# Reading a nanobody interface on a EutP/PduV family protein

The surface covered by this nanobody is built from two helices, neighbouring strands and a loop, and it mixes acidic side chains with nonpolar ones. It belongs to a EutP/PduV family microcompartment system protein from Thermodesulfobacteriota.

Target sequence: MKKTMLIGETRAGKSSLIRALSGEEFHSHRAMAVEYFGDFINTPGEFLENSRYYHALITSSADCDTLIMVQDATRNTSLFPPLFAPIFNRPVVGVISKMDAPNANAERAELFLRNAGARTIVPTSAKDGTGIDVLRDMLD

Starting nanobody: QLQLVESGGGLVQAGGSMRLSCAASGTYDIPVMGWHRQAPGKQRELVAKITRKRIYYDDSVKGRFTISRDNTKNTVYLQMNSLKVEDTAVYYCAAEARVGLGGYYWGQGTQVTVSS

Computed backbone of the complex, before any changes:
């Protein structure tokens, strides 16, 4: 399986996605810390939310084969800067999370991820399993 | 639109075998296909699924059921051997297809009844 780093806003569902992809219990134990769990590298949402931490995202991305940018389908804003994905010099998959939510807007989330430079985009829900098999196969 | 058409259900004695088929209409990209079942008064549960790289079985059917797929026809099969009365349910074909951003599609179901 590819070594996979996740970046995304706090509460975008990164830990839930790791649990769904791995089939194992994962809980983030440390605020403000990059965490390694199997083939996953989980980054704090704060590292995206505050640009002073972008260097930590870039440094940690050297340890991964693939980057996942997680965009919550229920958010009407995105914290990903335009053309953010290319700065990591890694293949990037955009993941739309929370597609099960009644106020999910996949078109808006897709646009946010495309503006950030993601070309491959997978809509998912960790709660009902939508897109998880597709994403797992991409990471295999 | 993508339609899933099941066939092969019916009545069978315990210990017997049955094969279900499900064909997807059109030429869509269908990365995931599988079978769910719903017994009377119970919730629908996953029985087996097949992706491009993986096969999953529920523990209750491992070793008795075999899922397979003909990618040239977008058709999934469920071979059910050593059937038990507890396998009695409506069996639904399911697919995750890339139509637009993707979605989950269900067949109308086929009844499987296992008599003692």
């Amino acid at each position: 399986m590819k070594k996979t780093m996740l970046i995304g806003e706090t509460r975008a569902g990164k830990s839930s996605l790791i649990r769904a992809l791995s089939g194992e219990e994962f809980h983030s134990h440390r605020a403000m810390a990059v965490e390694y769990f199997g083939d996953f590298i989980n980054t704090p949402g704060e590292f995206l939310e505050n640009s002073r931490y972008y260097h930590a995202l870039i440094t940690s991305s050297a340890d991964c084969d693939t980057l996942i940018m997680v965009q919550d389908a229920t958010r009407n804003t995105s914290l990903f800067p335009p053309l953010f994905a290319p700065i990591f010099n890694r293949p990037v998959v955009g993941v739309i999370s929370k597609m099960d939510a009644p106020n999910a807007n996949a078109e808006r989330a897709e646009l946010f991820l495309r503006n950030a430079g993601a070309r491959t985009i997978v809509p998912t829900s960790a709660k009902d399993g939508t897109g998880i098999d597709v994403l797992r196969d991409m990471l295999d | 639109q993508l339609q899933l058409v099941e066939s092969g259900g019916g009545l069978v004695q315990a210990g017997g075998s049955m094969r279900l088929s499900c064909a997807a209409s059109g030429t869509y990209d269908i990365p995931v296909m599988g079978w769910h079942r719903q017994a009377p008064g119970k919730q629908r549960e996953l029985v087996a699924k097949i992706t491009r790289k993986r096969i999953y079985y529920d523990d209750s059917v491992k070793g008795r059921f075999t899922i397979s797929r003909d990618n040239t026809k977008n058709t999934v099969y469920l071979q059910m051997n050593s059937l038990k009365v507890e396998d009695t349910a409506v069996y639904y074909c399911a697919a995750e297809a890339r139509v637009g951003l993707g979605g989950y599609y269900w067949g109308q179901g086929t009844q499987v009844t296992v008599s003692s």

All structures and binding outcomes here are computational predictions, and none has been measured. Residues are numbered sequentially along each chain, without an antibody numbering scheme.

At the start, the binder's CDR2 faces target Asp133, Arg136 and Asp137 on one helix, and Asp140 just beyond it. CDR1 rests on Val134 of that same target helix, while CDR3 reaches target Gly131 in the loop and Ala106 on the other helix. Each round mutates the current lead, the best design so far, and is judged against it.

## The Asp133 helix and the loop before it

Round 1 changes binder Thr51 to His. In CDR2, the threonine lies against target Asp133 and hydrogen bonds to target Asp137. The variant underperforms the starting design in silico and is set aside. No reliable pose is predicted, so any explanation is an inference: an imidazole ring may be too bulky for a site that fits a small hydroxyl side chain.

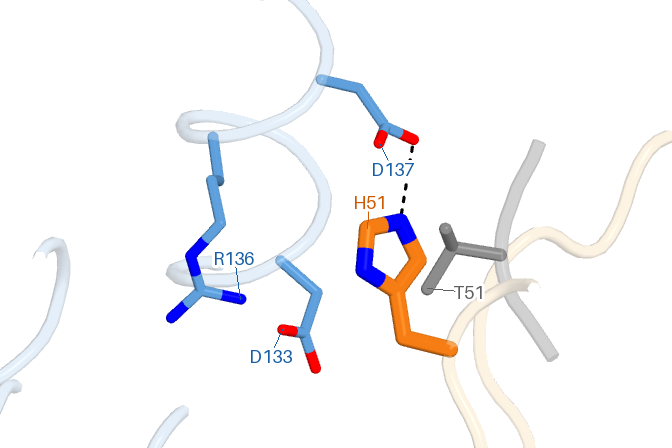
Binder Thr51 to His, with the old side chain in gray, the new one in orange, and target Asp133, Arg136 and Asp137 in blue. In every panel, a dashed line is a polar contact in that particular model; a bond that most other predictions lack is treated as absent in the text.

Round 2 mutates Thr51 to Arg, replacing the same partner of target Asp133 and Asp137. In silico, it also underperforms the start, which remains the current lead. Its placement on the target is uncertain. A positive charge looks attractive beside aspartates, but arginine is probably too long to use it from this position.

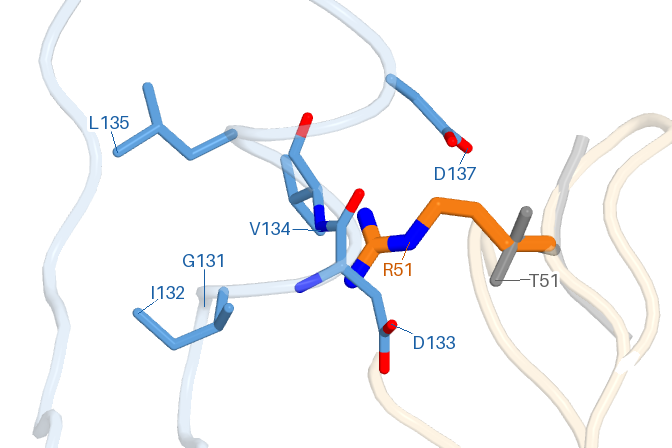
Binder Thr51 to Arg, laid onto the earlier design's pose, with target residues including Asp133, Val134 and Asp137.

Round 3 takes Glu96 to Asn in CDR3. The glutamate hydrogen bonds to the backbone of target Gly131, while sitting near the like charge of target Asp133. This mutation underperforms the current lead in silico and is dropped. The complex cannot be modelled with confidence. Asparagine may be too short to reach the loop, a loss that could outweigh any relief from repulsion.

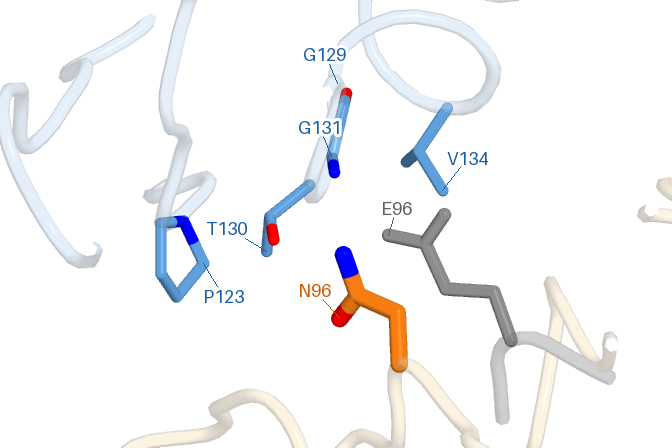
Binder Glu96 to Asn beside target Gly129, Thr130, Gly131 and Val134.

## CDR3 and the surface around Ala106

Round 4 combines Arg98 to Tyr with Leu101 to Gln. Binder Arg98 only grazes target Val134 and Met138, and Leu101 rests on target Ala106. The pair performs about level with the current lead in silico and is not adopted. Tyr98 now lies against target Pro123 and Val134, and Gln101 against target Met99 and Ala106. The added contacts bring no net benefit, perhaps because a polar amide on a largely nonpolar patch offsets the ring's packing.

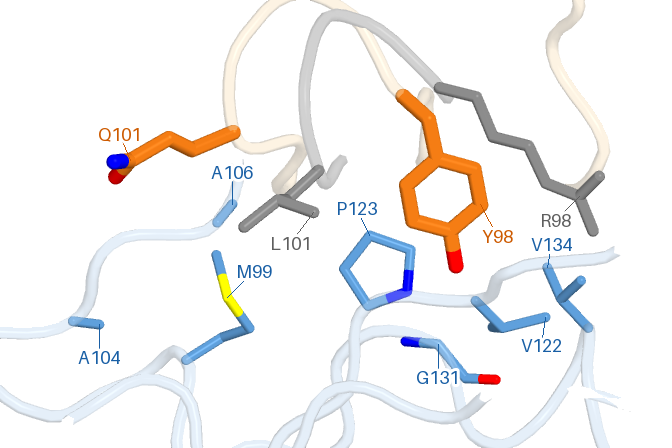
Binder Arg98 to Tyr and Leu101 to Gln, with the old binder laid onto the new pose, near target Met99, Ala106, Pro123 and Val134.

Round 5 pairs Leu101 to Val with Tyr104 to Arg. The leucine touches target Ala106, while the tyrosine has no consistent partner. Together the mutations outperform the start in silico, and this variant becomes the current lead. Val101 meets target Ala106, Glu107, Glu110 and Pro123. Arg104 hydrogen bonds to the backbone of target Asp128 and leans on target Thr130, as suits a long donor side chain beside a loop. Either change could be responsible, since they arrive together.

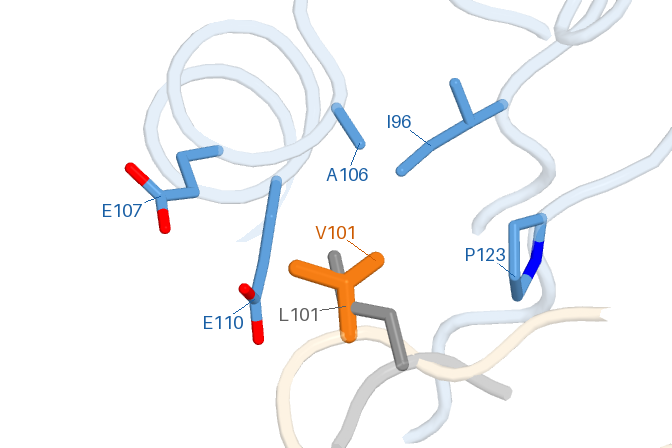
Binder Leu101 to Val among target Ile96, Ala106, Glu107, Glu110 and Pro123.

## CDR2 and the aspartates

Round 6 changes Arg54 to Thr. This CDR2 arginine forms salt bridges with target Asp137 and Asp140. The variant underperforms the current lead by a wide margin in silico and is discarded. It has no dependable pose, but a short, neutral threonine presumably lacks both the reach and the charge to pair with those carboxylates.

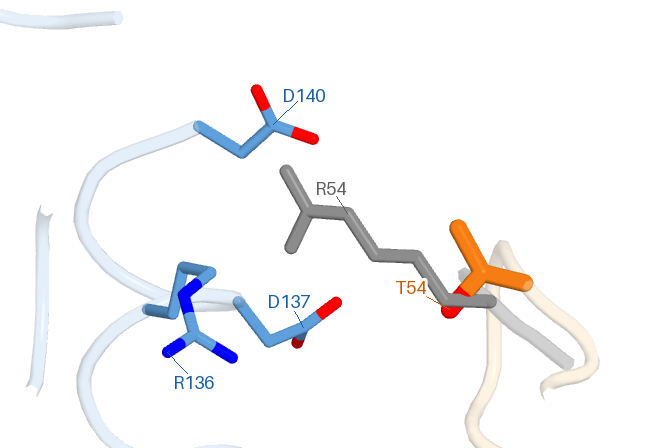
Binder Arg54 to Thr opposite target Arg136, Asp137 and Asp140.

Round 7 mutates Lys49 to Phe, also in CDR2. The lysine lies along target Asp133 and forms a salt bridge with it. In silico the result heavily underperforms, so the lysine stays. No convincing binding arrangement emerges. The likely cost is that an ion pair gives way to a rigid hydrophobic ring next to a charged group.

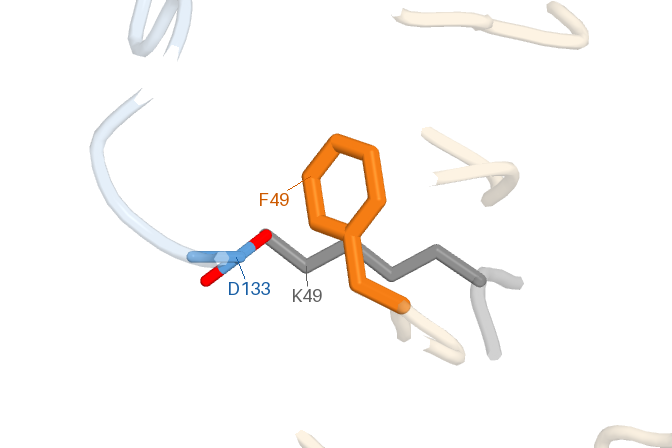
Binder Lys49 to Phe beside target Asp133.

## Around Pro123 and Val134

Round 8 takes Gly102 to Leu in CDR3. With no side chain, the glycine makes only glancing contact with target Pro123. This single mutation outperforms the current lead by a large margin in silico and is carried forward. Leu102 settles against target Pro123 and Val134, while binder Val101 loses its packing with target Glu107 and binder Arg104 its packing with target Thr130. Covering the nonpolar patch between strand and helix appears to be worth much more than those losses.

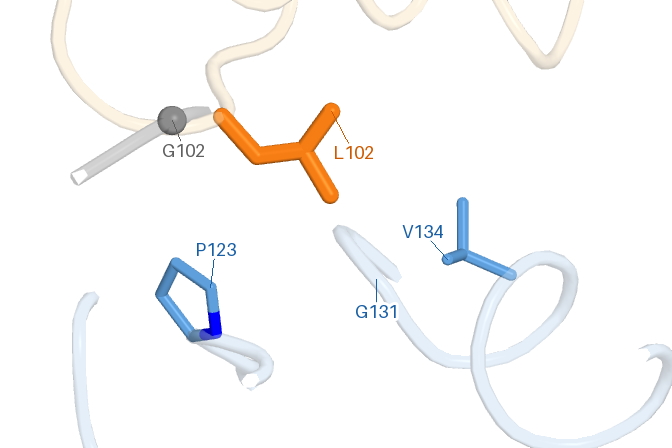
Binder Gly102 to Leu with target Pro123, Gly131 and Val134.

Round 9 joins Tyr28 to Phe in CDR1 with Arg98 to Tyr in CDR3. Tyr28 has no lasting contact with the target, and Arg98 just brushes target Val134. The computed outcome is essentially unchanged, and the current lead is retained. Phe28 likewise finds no steady partner, and Tyr98 only skims the same valine. Both positions seem peripheral in this design.

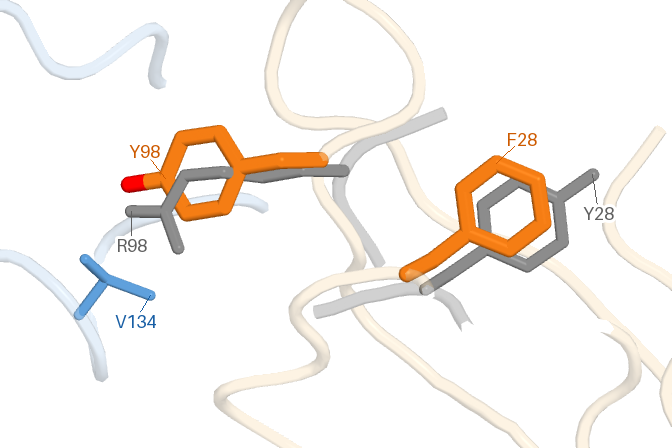
Binder Tyr28 to Phe and Arg98 to Tyr, shown with target Val134.

## Along the helix from Asp133 toward Asp140

Round 10 changes Thr51 to Met. The threonine still sits against target Asp133 and hydrogen bonds to target Asp137. Methionine underperforms severely in silico, gives no trustworthy pose and is not kept. Histidine, arginine and methionine differ in chemistry, but all are larger than threonine and lack its hydroxyl. That pattern suggests a tight site with a short-range hydrogen bond.

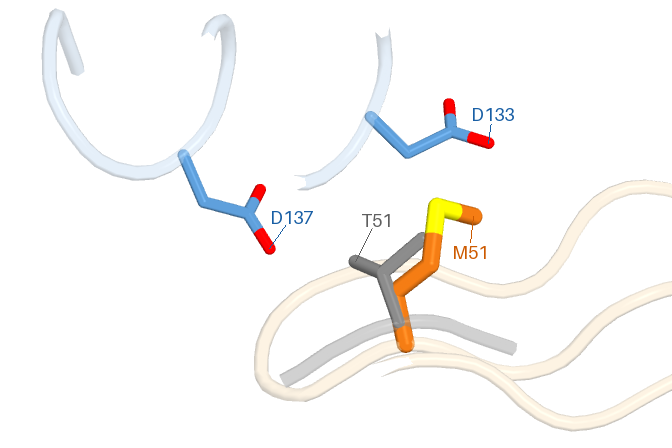
Binder Thr51 to Met next to target Asp133 and Asp137.

Round 11 mutates Arg98 to Lys, at a position in faint contact with target Val134. The variant roughly ties with the current lead in silico and does not replace it. Lys98 makes no persistent contact. Elsewhere, binder Lys53 stops packing against target Asp140, and binder Arg54 loses its salt bridge to target Asp137. The contacts do not explain why these losses carry no evident cost.

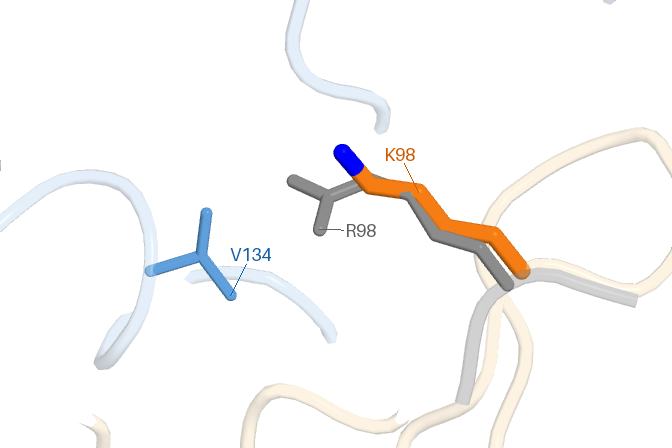
Binder Arg98 to Lys near target Val134.

Round 12 combines Thr51 to Arg with Arg54 to Tyr. Thr51 contacts target Asp133 and Asp137, while Arg54 lies against target Arg136 and pairs with target Asp137 and Asp140. In silico, the combination greatly underperforms the current lead and is dropped. Its pose is unresolved. An arginine at 51 apparently cannot stand in for the one removed from 54, although the penalty cannot be divided between the mutations.

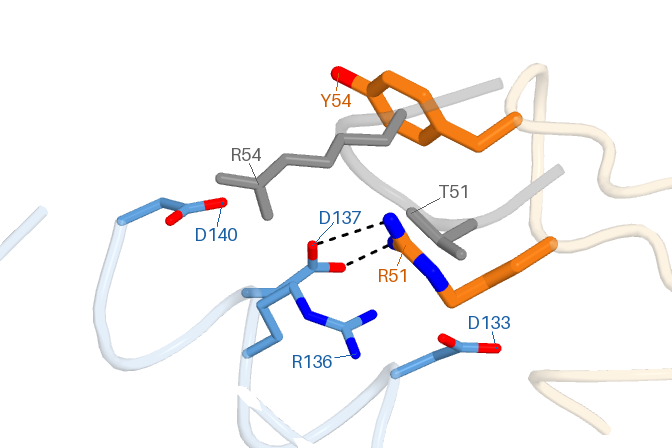
Binder Thr51 to Arg and Arg54 to Tyr facing target Asp133, Arg136, Asp137 and Asp140.

Round 13 pairs Lys53 to Arg with Arg54 to Asn. Lys53 hydrogen bonds to the backbone of target Asp137 and rests against that residue and target Asp140. Arg54 forms salt bridges with the same aspartates and touches target Arg136. The variant underperforms in silico, leaving the current lead in place. Arg53 keeps the lysine's contacts and adds a hydrogen bond to the backbone of target Asp140, while Asn54 hydrogen bonds to both aspartates. Neutral hydrogen bonds may be a poor substitute for salt bridges here, though the change at 53 could also contribute.

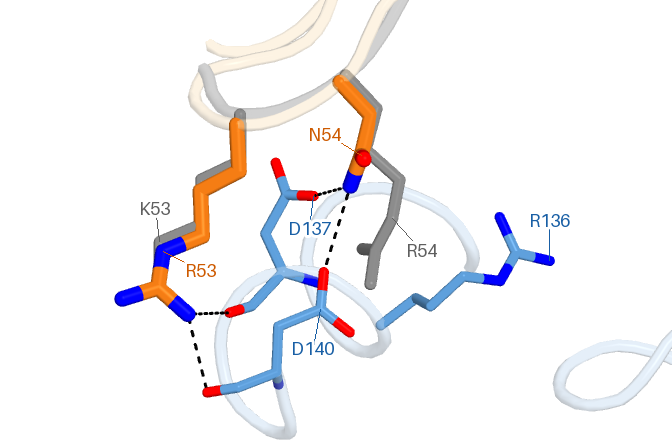
Binder Lys53 to Arg and Arg54 to Asn with target Arg136, Asp137 and Asp140.

## The nonpolar surface from Ala106 to Val134

Round 14 takes Val101 to Leu, the residue found there at the start. In the current lead, the valine's packing is limited to target Ala106. Leucine outperforms it in silico, and the variant becomes the current lead. Leu101 reaches target Ala106, Glu110 and Pro123, so its extra length plausibly helps span helix and strand. This hints that Arg104 drove the gain in round 5, but Leu102 has arrived since and may have altered what fits at 101.

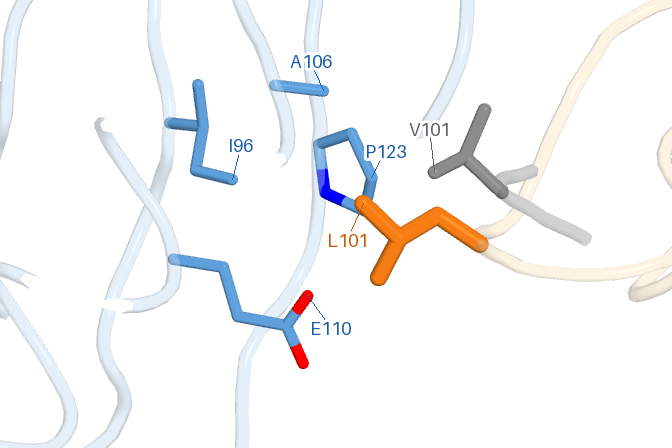
Binder Val101 to Leu among target Ile96, Ala106, Glu110 and Pro123.

Round 15 combines Pro31 to Ala in CDR1 with Val99 to Glu in CDR3. The proline sits against target Val134, and Val99 has no regular target contact. The pair strongly underperforms the current lead in silico and is set aside. Ala31 scarcely reaches target Val134, binder Leu102 loses its packing there too, and Glu99 finds no stable partner. Binder Arg104 shifts its hydrogen bond from target Thr130 to the backbone of target Asp128, and binder Glu96 is no longer close to target Asp133. Uncovering the target valine is a plausible cause, but the loss of proline's rigidity or an added negative charge near an acidic surface could also matter.

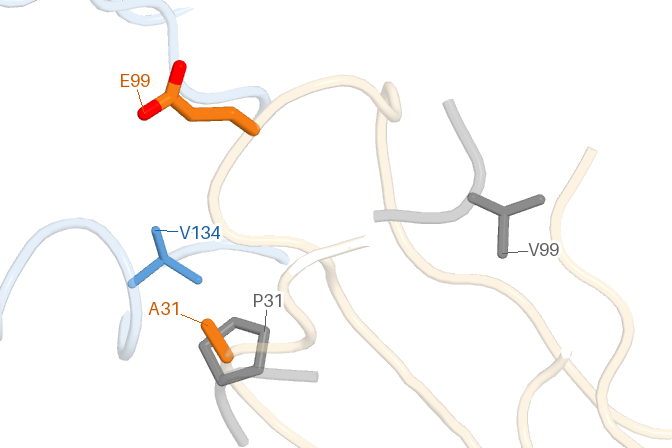
Binder Pro31 to Ala and Val99 to Glu, shown with target Val134.

## The whole interface

The best design is the one from round 14, which far outperforms the start in silico. It differs from the start by Gly102 to Leu and Tyr104 to Arg.

Its sequence: QLQLVESGGGLVQAGGSMRLSCAASGTYDIPVMGWHRQAPGKQRELVAKITRKRIYYDDSVKGRFTISRDNTKNTVYLQMNSLKVEDTAVYYCAAEARVGLLGRYWGQGTQVTVSS

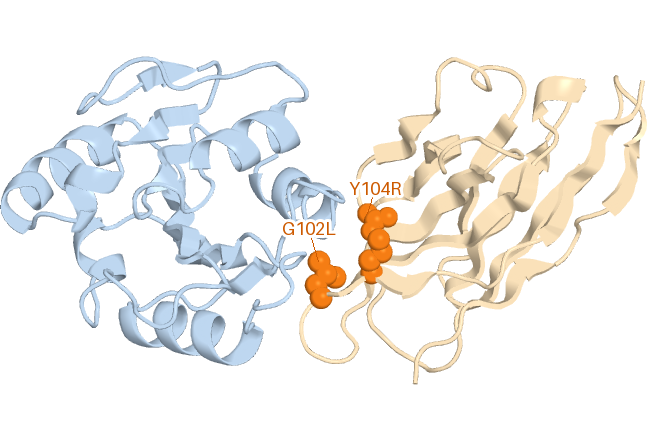
The whole final complex, with the target in pale blue, the binder in pale orange, and side chains that differ from the start as orange spheres.

Against the target's acidic helix, the predictions favor a positively charged CDR2, with binder Lys49 pairing with target Asp133 and binder Lys53 bonding to the backbone of target Asp137. Between them, position 51 does best with the small hydroxyl side chain of threonine. Arginine is also favored at 54, although its salt bridges in earlier leads are not among the best design's modelled contacts.

On the nonpolar surface, the predictions favor aliphatic side chains: binder Pro31 on target Val134, binder Leu102 across target Pro123 and Val134, and binder Leu101 over target Ala106, Glu110 and Pro123. At the target's loop they favor long polar side chains, with binder Glu96 bonding to the backbone of target Gly131 and binder Arg104 to target Thr130. The evidence for Pro31, Lys53 and Arg104 comes from contacts and paired mutations, so it is less direct.

Binder positions 28 and 98 appear indifferent to the substitutions tried. For predicted binding, the changes to avoid are adding bulk at 51, removing the positive charge at 49 or 54, swapping Glu96 for a shorter neutral side chain, and uncovering target Val134.